Mutations at the interface between a minibinder and the methylase RlmL

The target is the 23S rRNA G2445 N2-methylase RlmL from Actinomycetes, and the binder is a minibinder of 93 residues. Structures and effects on binding alike are computed by prediction models; none is measured in a laboratory.

Target sequence: MTTARLLARTVRGAETLAAQEIRSLGAVDRIAHREVWWTCDTPGPEVLDLRCADDVFLVAAEVGGIGRAKADLRLLAKAAAAVDAAALVSRRAAFGAVDRPSTMDVSASFLGRRNFTRYDLEDAVGEPLAAALGLPYRSRRHGTPPAGLTWRVTVADDRAVLALRIAGRPLHRRDYRRATRPGALHPPLAAAMLRLADPGPGARLLDPFCGSGTIPLEAGTPGAVGTDADPAAIAAATANGAGRGVAWAVADAGRLPFRAGAVDVVVTNPPWDRQVRAAGVLAARPHRFWHELARVLAPTGRAVLLLPDVDDHLARAAGAGLRPVDRRPVSLFGRHPEIVTMTRAGG

Starting binder sequence, the first template: GAEERAKRRRAAANMLRAIESGEVDPLYAVAAMGGEFLMFVDALKLTVRALPSGALRIELRWGDRPPVSTEAANPDPEEFAAIVKRLIEELSR

Modelled complex:
Amino acid sequence: MTTARLLARTVRGAETLAAQEIRSLGAVDRIAHREVWWTCDTPGPEVLDLRCADDVFLVAAEVGGIGRAKADLRLLAKAAAAVDAAALVSRRAAFGAVDRPSTMDVSASFLGRRNFTRYDLEDAVGEPLAAALGLPYRSRRHGTPPAGLTWRVTVADDRAVLALRIAGRPLHRRDYRRATRPGALHPPLAAAMLRLADPGPGARLLDPFCGSGTIPLEAGTPGAVGTDADPAAIAAATANGAGRGVAWAVADAGRLPFRAGAVDVVVTNPPWDRQVRAAGVLAARPHRFWHELARVLAPTGRAVLLLPDVDDHLARAAGAGLRPVDRRPVSLFGRHPEIVTMTRAGG
Amino acid sequence: GAEERAKRRRAAANMLRAIESGEVDPLYAVAAMGGEFLMFVDALKLTVRALPSGALRIELRWGDRPPVSTEAANPDPEEFAAIVKRLIEELSR
């Protein structure tokens, strides 16, 4: 019986939060740029339940000597041909994969300048693996193939990592996301924010800018409430939340439908930029949001917010009696917000 | 059938729990929001609307079924929760 080596890809800046979740599954031995690596002696389907990972992979090979030159890809192709691909596919099933893909594809990425394209890299790996498995290789230059057996290759510095995706689709694609709206929060980041919030059993949790409902749905408890000023957002959240018992309400965050102290935890991604919402309390009267947040939050409660330009918000938060106790920069879709944890001052 | 009634009961229980615990305050919300407040749990929709008379119209609806409603003058939070509970019972008939 061989110890499996696994790799999770994460949001940049959330690696340590993902590692906290992963430690229940095995021994974490590496945390790197957007990656958490661990080992596991006993395969099980719990890896498919990871919430803070974008995706999870079985490590097939690590290959040195992959610099800038296209000729270096011969080393990668040789390593790919040496992989016992059939054994990895069997191991994938032992980790709970239930699909039986009829094609395969490769997703490649690299850091730094290279004299090869991502498609050159994908073909160098895909061709020998496809031959070993007897599966058609589908290049991603023609778009992502549906329902294929997906391998991943990442090159950083002079090393390539080859890995096999365990899940039938990326973990960040949640089952609840049936009605999508522009600017919906990336679910693994929502999960990371909720881990920081650490709501206890039965905690009264609020997202006052819930949009299509990602944060309350990721929390997965009937004690979660989502509000949004846009009735169309609440319609989407209700559809996504069908059968889950989450409460939704149409409400402006400057006049929240909660008694003072009624909320134990707030987790939220306020739409400070314009592409999600151009109006409402944040545009006209942002101090009212901060005062309402402080009012509804229990004395020992906490708020976890995803905020751009955090220093611009701190004076208004302080004026409402909220202070930051933790700040964590993340990177997502070319933006660099921070996850900020706030508590009531004097609490 | 029985499955649909069970879904409605669970949604109603969750809505009542949020209201009774004070987690959601529809009376405060309707005043603060200019006379209308909407709350949803699954297919269950609660509407609270201020009337020109000063009374509240309180309506409960499950999916596309006909709504049930009543009016109340100046209910306190306990009276409001009792009204919602009665509307849930009416909706179940």
């Amino acid at each position: 019986m061989t110890t499996a080596r696994l790799l999770a890809r994460t949001v940049r800046g959330a690696e340590t939060l993902a590692a906290q979740e992963i430690r229940s599954l095995g021994a974490v031995d590496r945390i790197a740029h957007r990656e958490v690596w661990w080992t596991c002696d006993t395969p099980g389907p719990e890896v498919l339940d990871l919430r803070c990972a974008d995706d999870v992979f079985l490590v097939a090979a690590e290959v040195g000597g992959i610099g800038r030159a296209k000729a270096d890809l011969r080393l990668l192709a040789k390593a790919a041909a040496a992989v016992d691909a059939a054994a990895l596919v069997s191991r994938r099933a032992a980790f709970g994969a239930v699909d039986r893909p009829s094609t395969m594809d490769v997703s490649a990425s690299f850091l730094g300048r290279r004299n090869f394209t991502r498609y050159d890299l994908e073909d160098a790996v895909g061709e020998p693996l496809a031959a070993a498995l007897g599966l058609p290789y589908r290049s991603r230059r023609h778009g992502t193939p549906p329902a294929g057996l997906t391998w991943r290759v990442t090159v950083a510095d002079d090393r390539a990592v080859l890995a096999l995706r365990i899940a039938g689709r990326p973990l960040h694609r949640r089952d609840y996301r049936r009605a999508t709206r522009p600017g919906a929060l990336h679910p693994p980041l929502a999960a990371a924010m909720l881990r920081l919030a650490d709501p206890g059993p039965g905690a009264r949790l609020l997202d006052p800018f819930c949009g299509s409902g990602t944060i309350p749905l990721e929390a997965g408890t009937p004690g979660a409430v989502g509000t949004d000023a846009d009735p169309a957002a609440i319609a989407a959240a209700t559809a996504n939340g069908a059968g889950r018992g989450v409460a939704w309400a149409v409400a402006d965050a400057g006049r929240l439908p909660f008694r003072a102290g009624a909320v134990d935890v707030v987790v939220t991604n306020p739409p400070w930029d314009r592409q999600v919402r151009a109006a409402g309390v944040l545009a006209a009267r942002p101090h009212r949001f901060w005062h309402e947040l402080a009012r509804v939050l229990a004395p020992t409660g906490r708020a976890v917010l995803l905020l751009p330009d955090v220093d611009d918000h701190l004076a208004r938060a302080a004026g409402a009696g909220l202070r930051p106790v933790d700040r964590r920069p993340v990177s997502l879709f070319g933006r660099h917000p921070e996850i900020v944890t706030m508590t009531r001052a004097g609490g | 059938g029985a499955e649909e009634r069970a879904k409605r009961r669970r949604a109603a229980a969750n809505m009542l729990r949020a209201i009774e615990s004070g987690e959601v305050d529809p009376l405060y919300a309707v005043a603060a929001m200019g006379g209308e407040f909407l709350m949803f749990v699954d297919a269950l929709k609660l509407t609270v609307r201020a009337l020109p008379s000063g009374a509240l119209r309180i309506e409960l609806r499950w999916g596309d079924r006909p709504p049930v409603s009543t009016e109340a003058a100046n209910p306190d939070p306990e009276e409001f929760a009792a009204i919602v509970k009665r509307l849930i019972e009416e909706l179940s008939r």

The first mutant carries a single mutation, S21→G, and is predicted to gain affinity for the target. Binder residue 21 lies in the loop that leads into the second helix. In the template, S21 only grazes target residues R204 and R259, and G21 makes no steady contact at all. The differences appear elsewhere: binder R17 now packs against target P222, and the side chain of binder D42 gains a hydrogen bond to the backbone of target R244, while binder E23 no longer packs against target V225. Since the serine does little at the interface, the benefit probably comes from the loop itself, perhaps because glycine is more flexible. G21 is carried forward into the new template.

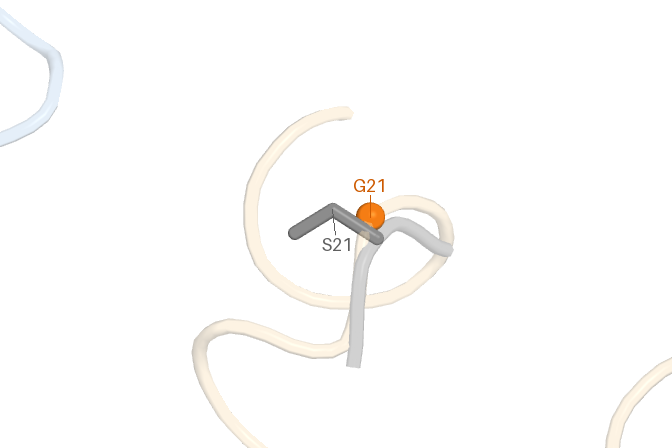
Close-up of S21→G, with the old side chain in gray and the new residue in orange; no target residue is close enough to be drawn. Each close-up shows one of several predicted models, with close polar atoms joined by dashes; the text follows the consensus of the predictions, so the two can differ.

In the presence of F37→A, binding to the target appears strongly diminished, according to the prediction. F37 sits in the binder's first strand, where its ring packs against target residues A249 and P257. With alanine there, the model no longer places the binder on the target with any certainty, so there are no new contacts to compare. A likely reason is size: alanine is nonpolar too, but far too small to replace the surface that the phenylalanine covers. The template keeps F37.

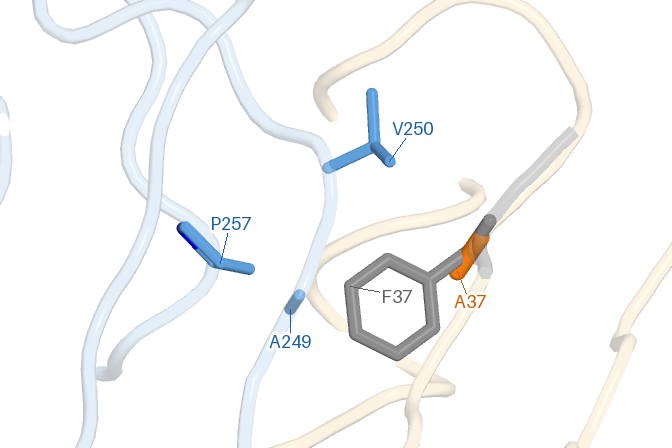
Close-up of F37→A beside target residues A249, V250 and P257.

If G22→A, V41→I and D42→E are engineered into this binder together, the target is expected to find it a looser partner. A22 sits in the same loop as G21 and, like the glycine before it, comes only loosely near target A262. I41, in the first strand, packs against target G245 and A247 just as V41 does. E42, in the loop after that strand, keeps the side-chain hydrogen bonds to the backbone of target G243, R244 and G245, and its packing on G243 now extends to A242. Nothing in these contacts explains the loss, and because the three mutations come together, none can be singled out for blame. The template stays as it is.

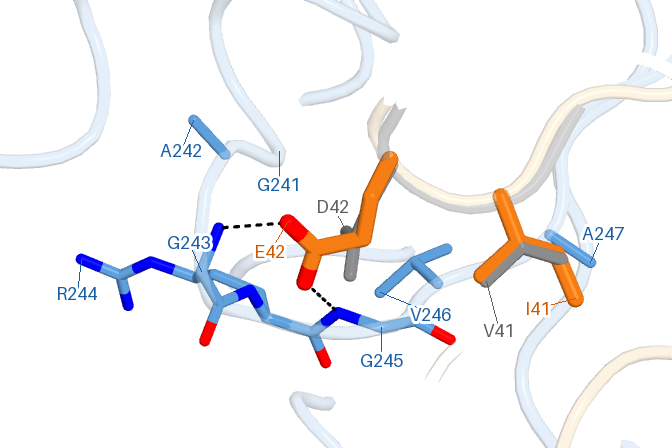
Close-up of V41→I and D42→E, with target residues G241 to A247 drawn.

The next mutant combines N14→S, A32→G and E71→V. Predicted outcome: gain of affinity. In the first helix, N14 only brushes target P222 and G245, whereas S14 packs firmly against G245. In the second helix, A32 makes a backbone hydrogen bond to target R255, which G32 gives up, staying only loosely nearby. Residue 71, in the fourth strand, has no steady contact before or after. Around these sites, binder G22 gains a backbone hydrogen bond to target R259, D25 packs on F258 and Y28 packs on R255. In exchange, D25 loses its salt bridge with R259, F40 its packing on W248 and D42 its packing on G243. The smaller serine may fit more closely against G245, but the three mutations are not separated, so the credit belongs to the set. All three join the template.

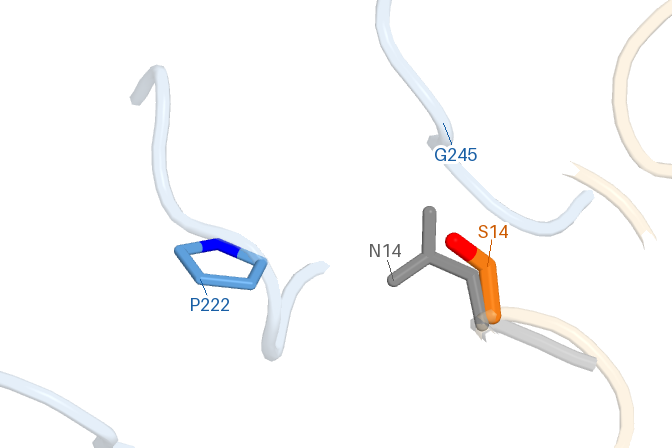
Close-up of N14→S beside target residues P222 and G245.

V41→L appears to impair binding to the target, again as a prediction. Leucine packs against target G245 and A247, exactly the residues that V41 touches. The only listed loss is at a distance, where the side chain of binder R17 gives up its hydrogen bond to the backbone of P222. The contacts therefore do not account for the result directly; perhaps the larger side chain is simply harder to accommodate here. V41 remains in the template.

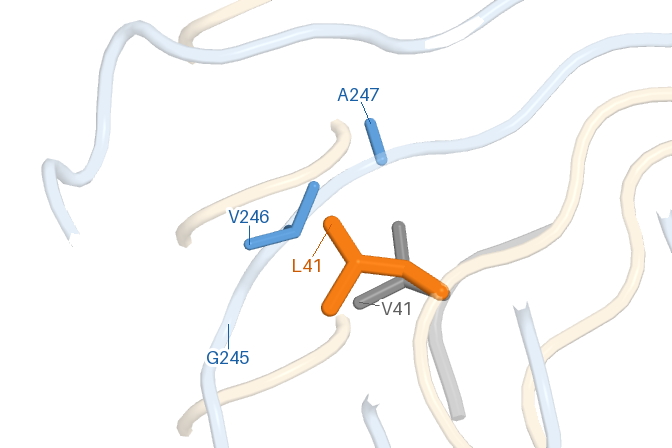
Close-up of V41→L beside target residues G245, V246 and A247.

The mutant with G22→N, L38→I and D42→P is predicted to lose a great deal of affinity for the target. N22 packs on target F258 but no longer makes the backbone hydrogen bond to R259. I38, in the first strand, keeps its backbone pairing with V250 but loses the packing that L38 has on the same residue. P42 packs on A242, yet the side-chain hydrogen bond from D42 to the backbone of G243 is gone, as it must be, since proline's side chain cannot form one. The whole binder also shifts on the target, and E23 loses its packing on R204, as D25 does on F258 and R259. Which mutation causes most of the damage cannot be told from this mutant. None is kept.

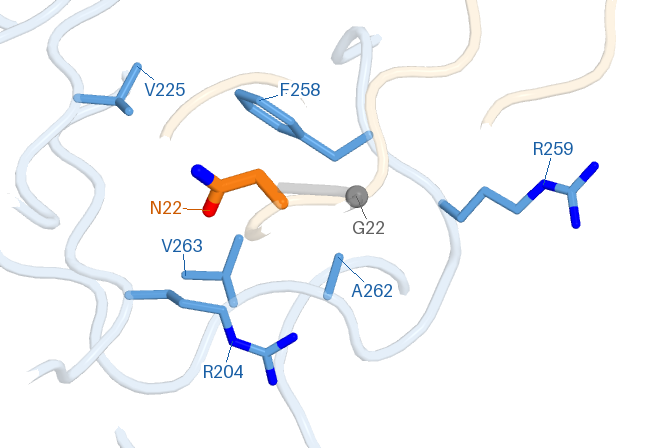
Close-up of G22→N, with target residues R204, V225, F258, R259, A262 and V263 drawn.

In the presence of Y28→W, binding to the target appears unaffected in the prediction. Y28, in the second helix, packs against target R255 and R295. W28 keeps both contacts and adds a backbone hydrogen bond to R255 and a side-chain hydrogen bond to the backbone of L256. Binder D25 also regains its salt bridge with R259, but R17 loses its hydrogen bond to P222, and G22 its own to R259. One large aromatic residue replaces another, and the gains and losses seem to offset each other. The template keeps Y28.

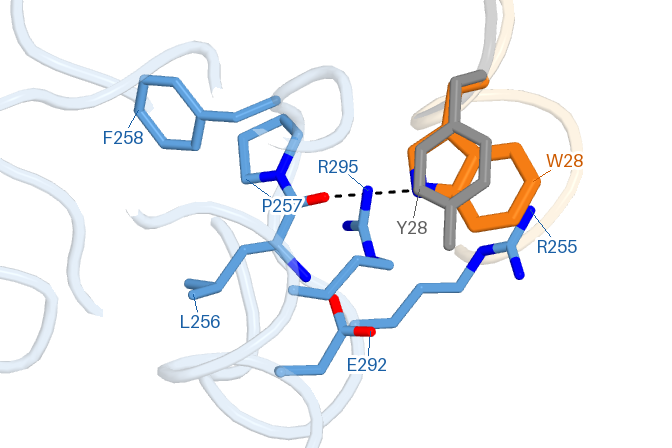
Close-up of Y28→W beside target residues R255, L256, P257, F258, E292 and R295.

If M39→Q is engineered into this binder, the target is predicted to find it a much looser partner. M39 lies in the middle of the first strand, in light contact with target A247, W248 and A249. With glutamine, the model finds no reliable placement for the binder. These target residues are largely nonpolar, so a polar side chain among them is probably poorly matched. M39 stays.

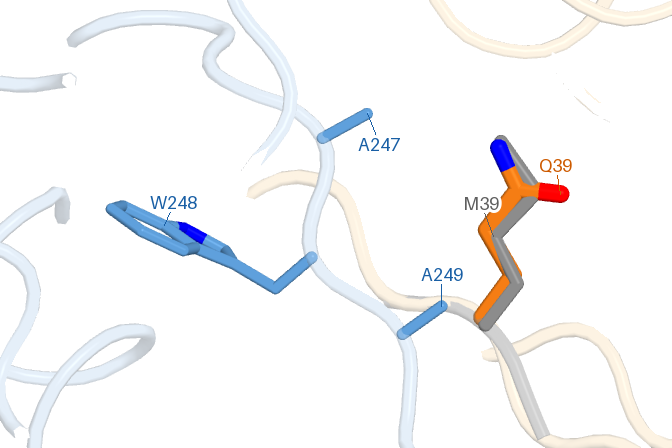
Close-up of M39→Q beside target residues A247, W248 and A249.

For R17→Q, the predicted outcome is no change in affinity. In the template, the side chain of R17, in the first helix, forms a hydrogen bond to the backbone of target P222. Q17 has no steady contact. That the bond can vanish without a predicted cost suggests that it contributes little. The template keeps R17.

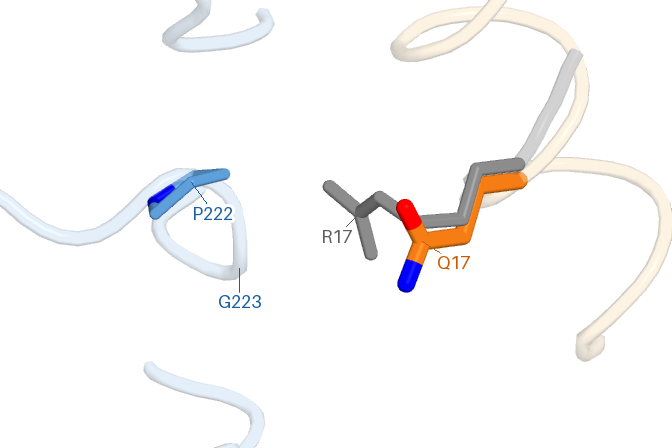
Close-up of R17→Q beside target residues P222 and G223.

F37→S appears, by prediction, to impair binding to the target severely. The packing of F37 on target A249 and P257 disappears, and S37 makes no steady contact in its place. Binder R17 also loses its hydrogen bond to P222, and D25 its packing on F258 and R259. Serine is both small and polar, and, as with alanine at this position, the aromatic surface is missing. F37 stays in the template.

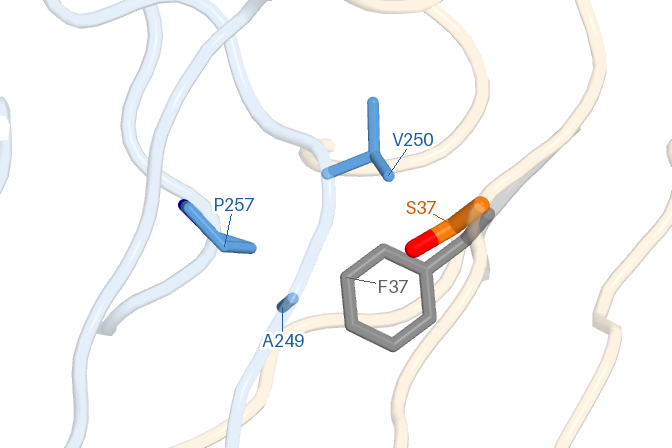
Close-up of F37→S beside target residues A249, V250 and P257.

The A29→D mutant is predicted to lose much of its affinity for the target. A29, in the second helix, packs against target P257, and D29 still does. The only other listed change is the loss of the hydrogen bond from R17 to P222, which the R17→Q mutant suggests is of little weight. The more likely reason is the negative charge, which is a poor match for a nonpolar proline. The template keeps A29.

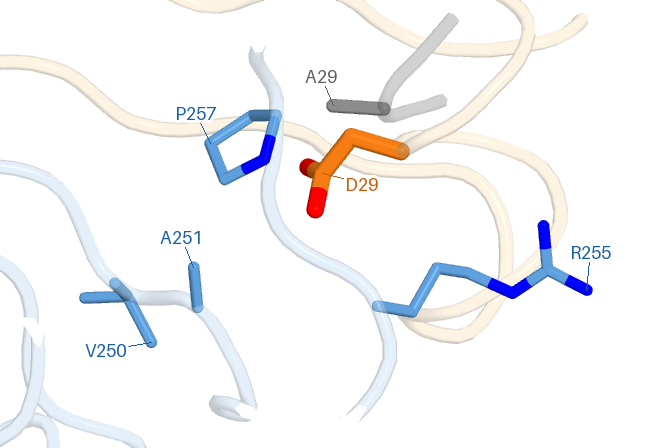
Close-up of A29→D beside target residues V250, A251, R255 and P257.

In the presence of D25→V, binding to the target appears unaffected, as far as the model can tell. D25 is in the loop before the second helix, where its backbone pairs with that of target P257 while its side chain packs on F258 and R259. V25 keeps the backbone pairing and the contact with R259 but loses F258, and binder Y28 no longer packs on R295. The unchanged prediction suggests that the acidic side chain is not essential here. D25 is retained.

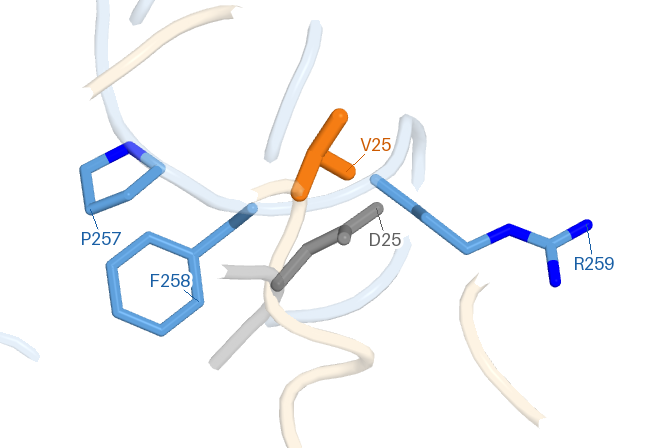
Close-up of D25→V beside target residues P257, F258 and R259.

If G22→L is engineered into this binder, the target is predicted to find it a far looser partner. In the template, G22 makes a backbone hydrogen bond to target R259. With leucine, no dependable placement emerges, so the fate of that bond is unknown. The likely problem is bulk, since leucine puts a large side chain where glycine has none. G22 stays.

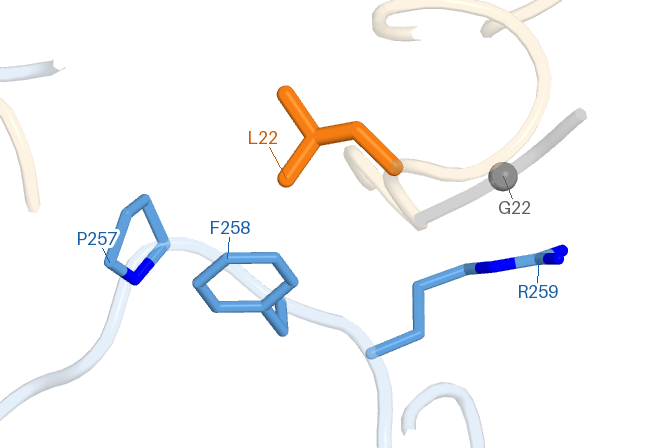
Close-up of G22→L, with the mutant laid onto the template's pose, beside target residues P257, F258 and R259.

For Y28→E, the predicted outcome is a gain of affinity. The packing of Y28 on target R255 and R295 gives way to a salt bridge between E28 and R255, along with packing on P257. Elsewhere, binder E23 now packs on A262 and M39 on A247, while D25 loses F258 and V41 loses G245. A negative charge facing a positively charged arginine is a plausible source of the improvement, and the tryptophan tried here earlier offers no such charge. E28 enters the template.

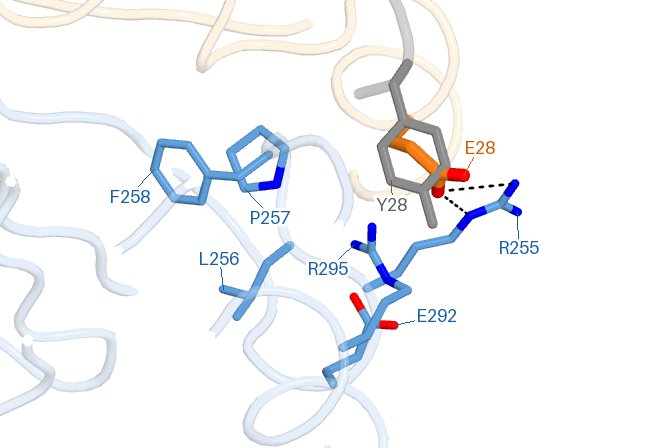
Close-up of Y28→E beside target residues R255, L256, P257, F258, E292 and R295.

V24→I appears to have no effect on binding to the target, in the model's estimate. V24, in the loop before the second helix, packs on target F258, and I24 does the same. The two side chains are both nonpolar and close in size, which fits the result. The template keeps V24.

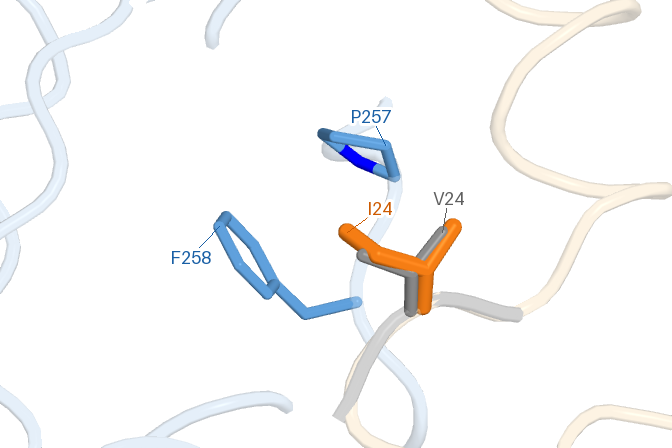
Close-up of V24→I beside target residues P257 and F258.

The best design is therefore the template that contains S21→G, N14→S, A32→G, E71→V and Y28→E. It is predicted to bind far better than the starting binder.

Final binder sequence: GAEERAKRRRAAASMLRAIEGGEVDPLEAVAGMGGEFLMFVDALKLTVRALPSGALRIELRWGDRPPVSTVAANPDPEEFAAIVKRLIEELSR

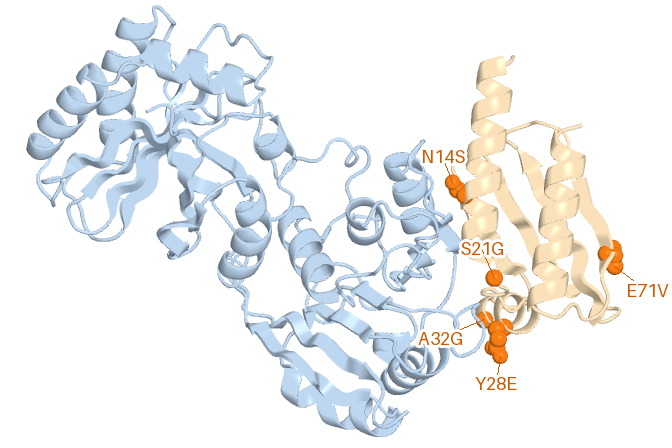
The whole final complex, with the target in pale blue, the binder in pale orange and the side chains that differ from the start as orange spheres.

What does this target want from a binder? The predictions favor a first strand that pairs with the target through its backbone, L38 with V250 and F40 with W248, and that presents nonpolar side chains. Position 37 needs a large aromatic residue against A249 and P257; alanine and serine both fail there by a wide margin. Position 39 should avoid glutamine near A247, W248 and A249. Valine is the best choice tried at position 41: leucine is predicted to be worse, and isoleucine appears only in a weaker combination. At position 42, aspartate's side chain reaches the backbone of G243, but its replacements are tested only alongside other mutations, so its own value remains uncertain.

In the second helix, position 28 favors an acid that can pair with R255, and position 29 favors a small, uncharged residue against P257. In the loop before it, glycine is the safest choice at position 22, where leucine is predicted to be very damaging and alanine and asparagine appear only in weaker combinations. Glycine is also favored at position 21. Positions 17, 24 and 25 tolerate the single changes tried. The changes at 14, 32 and 71 are favored as a set, with their separate contributions unknown. Above all, the predictions advise against shrinking the aromatic residue at 37, placing a negative charge at 29 or adding bulk at 22.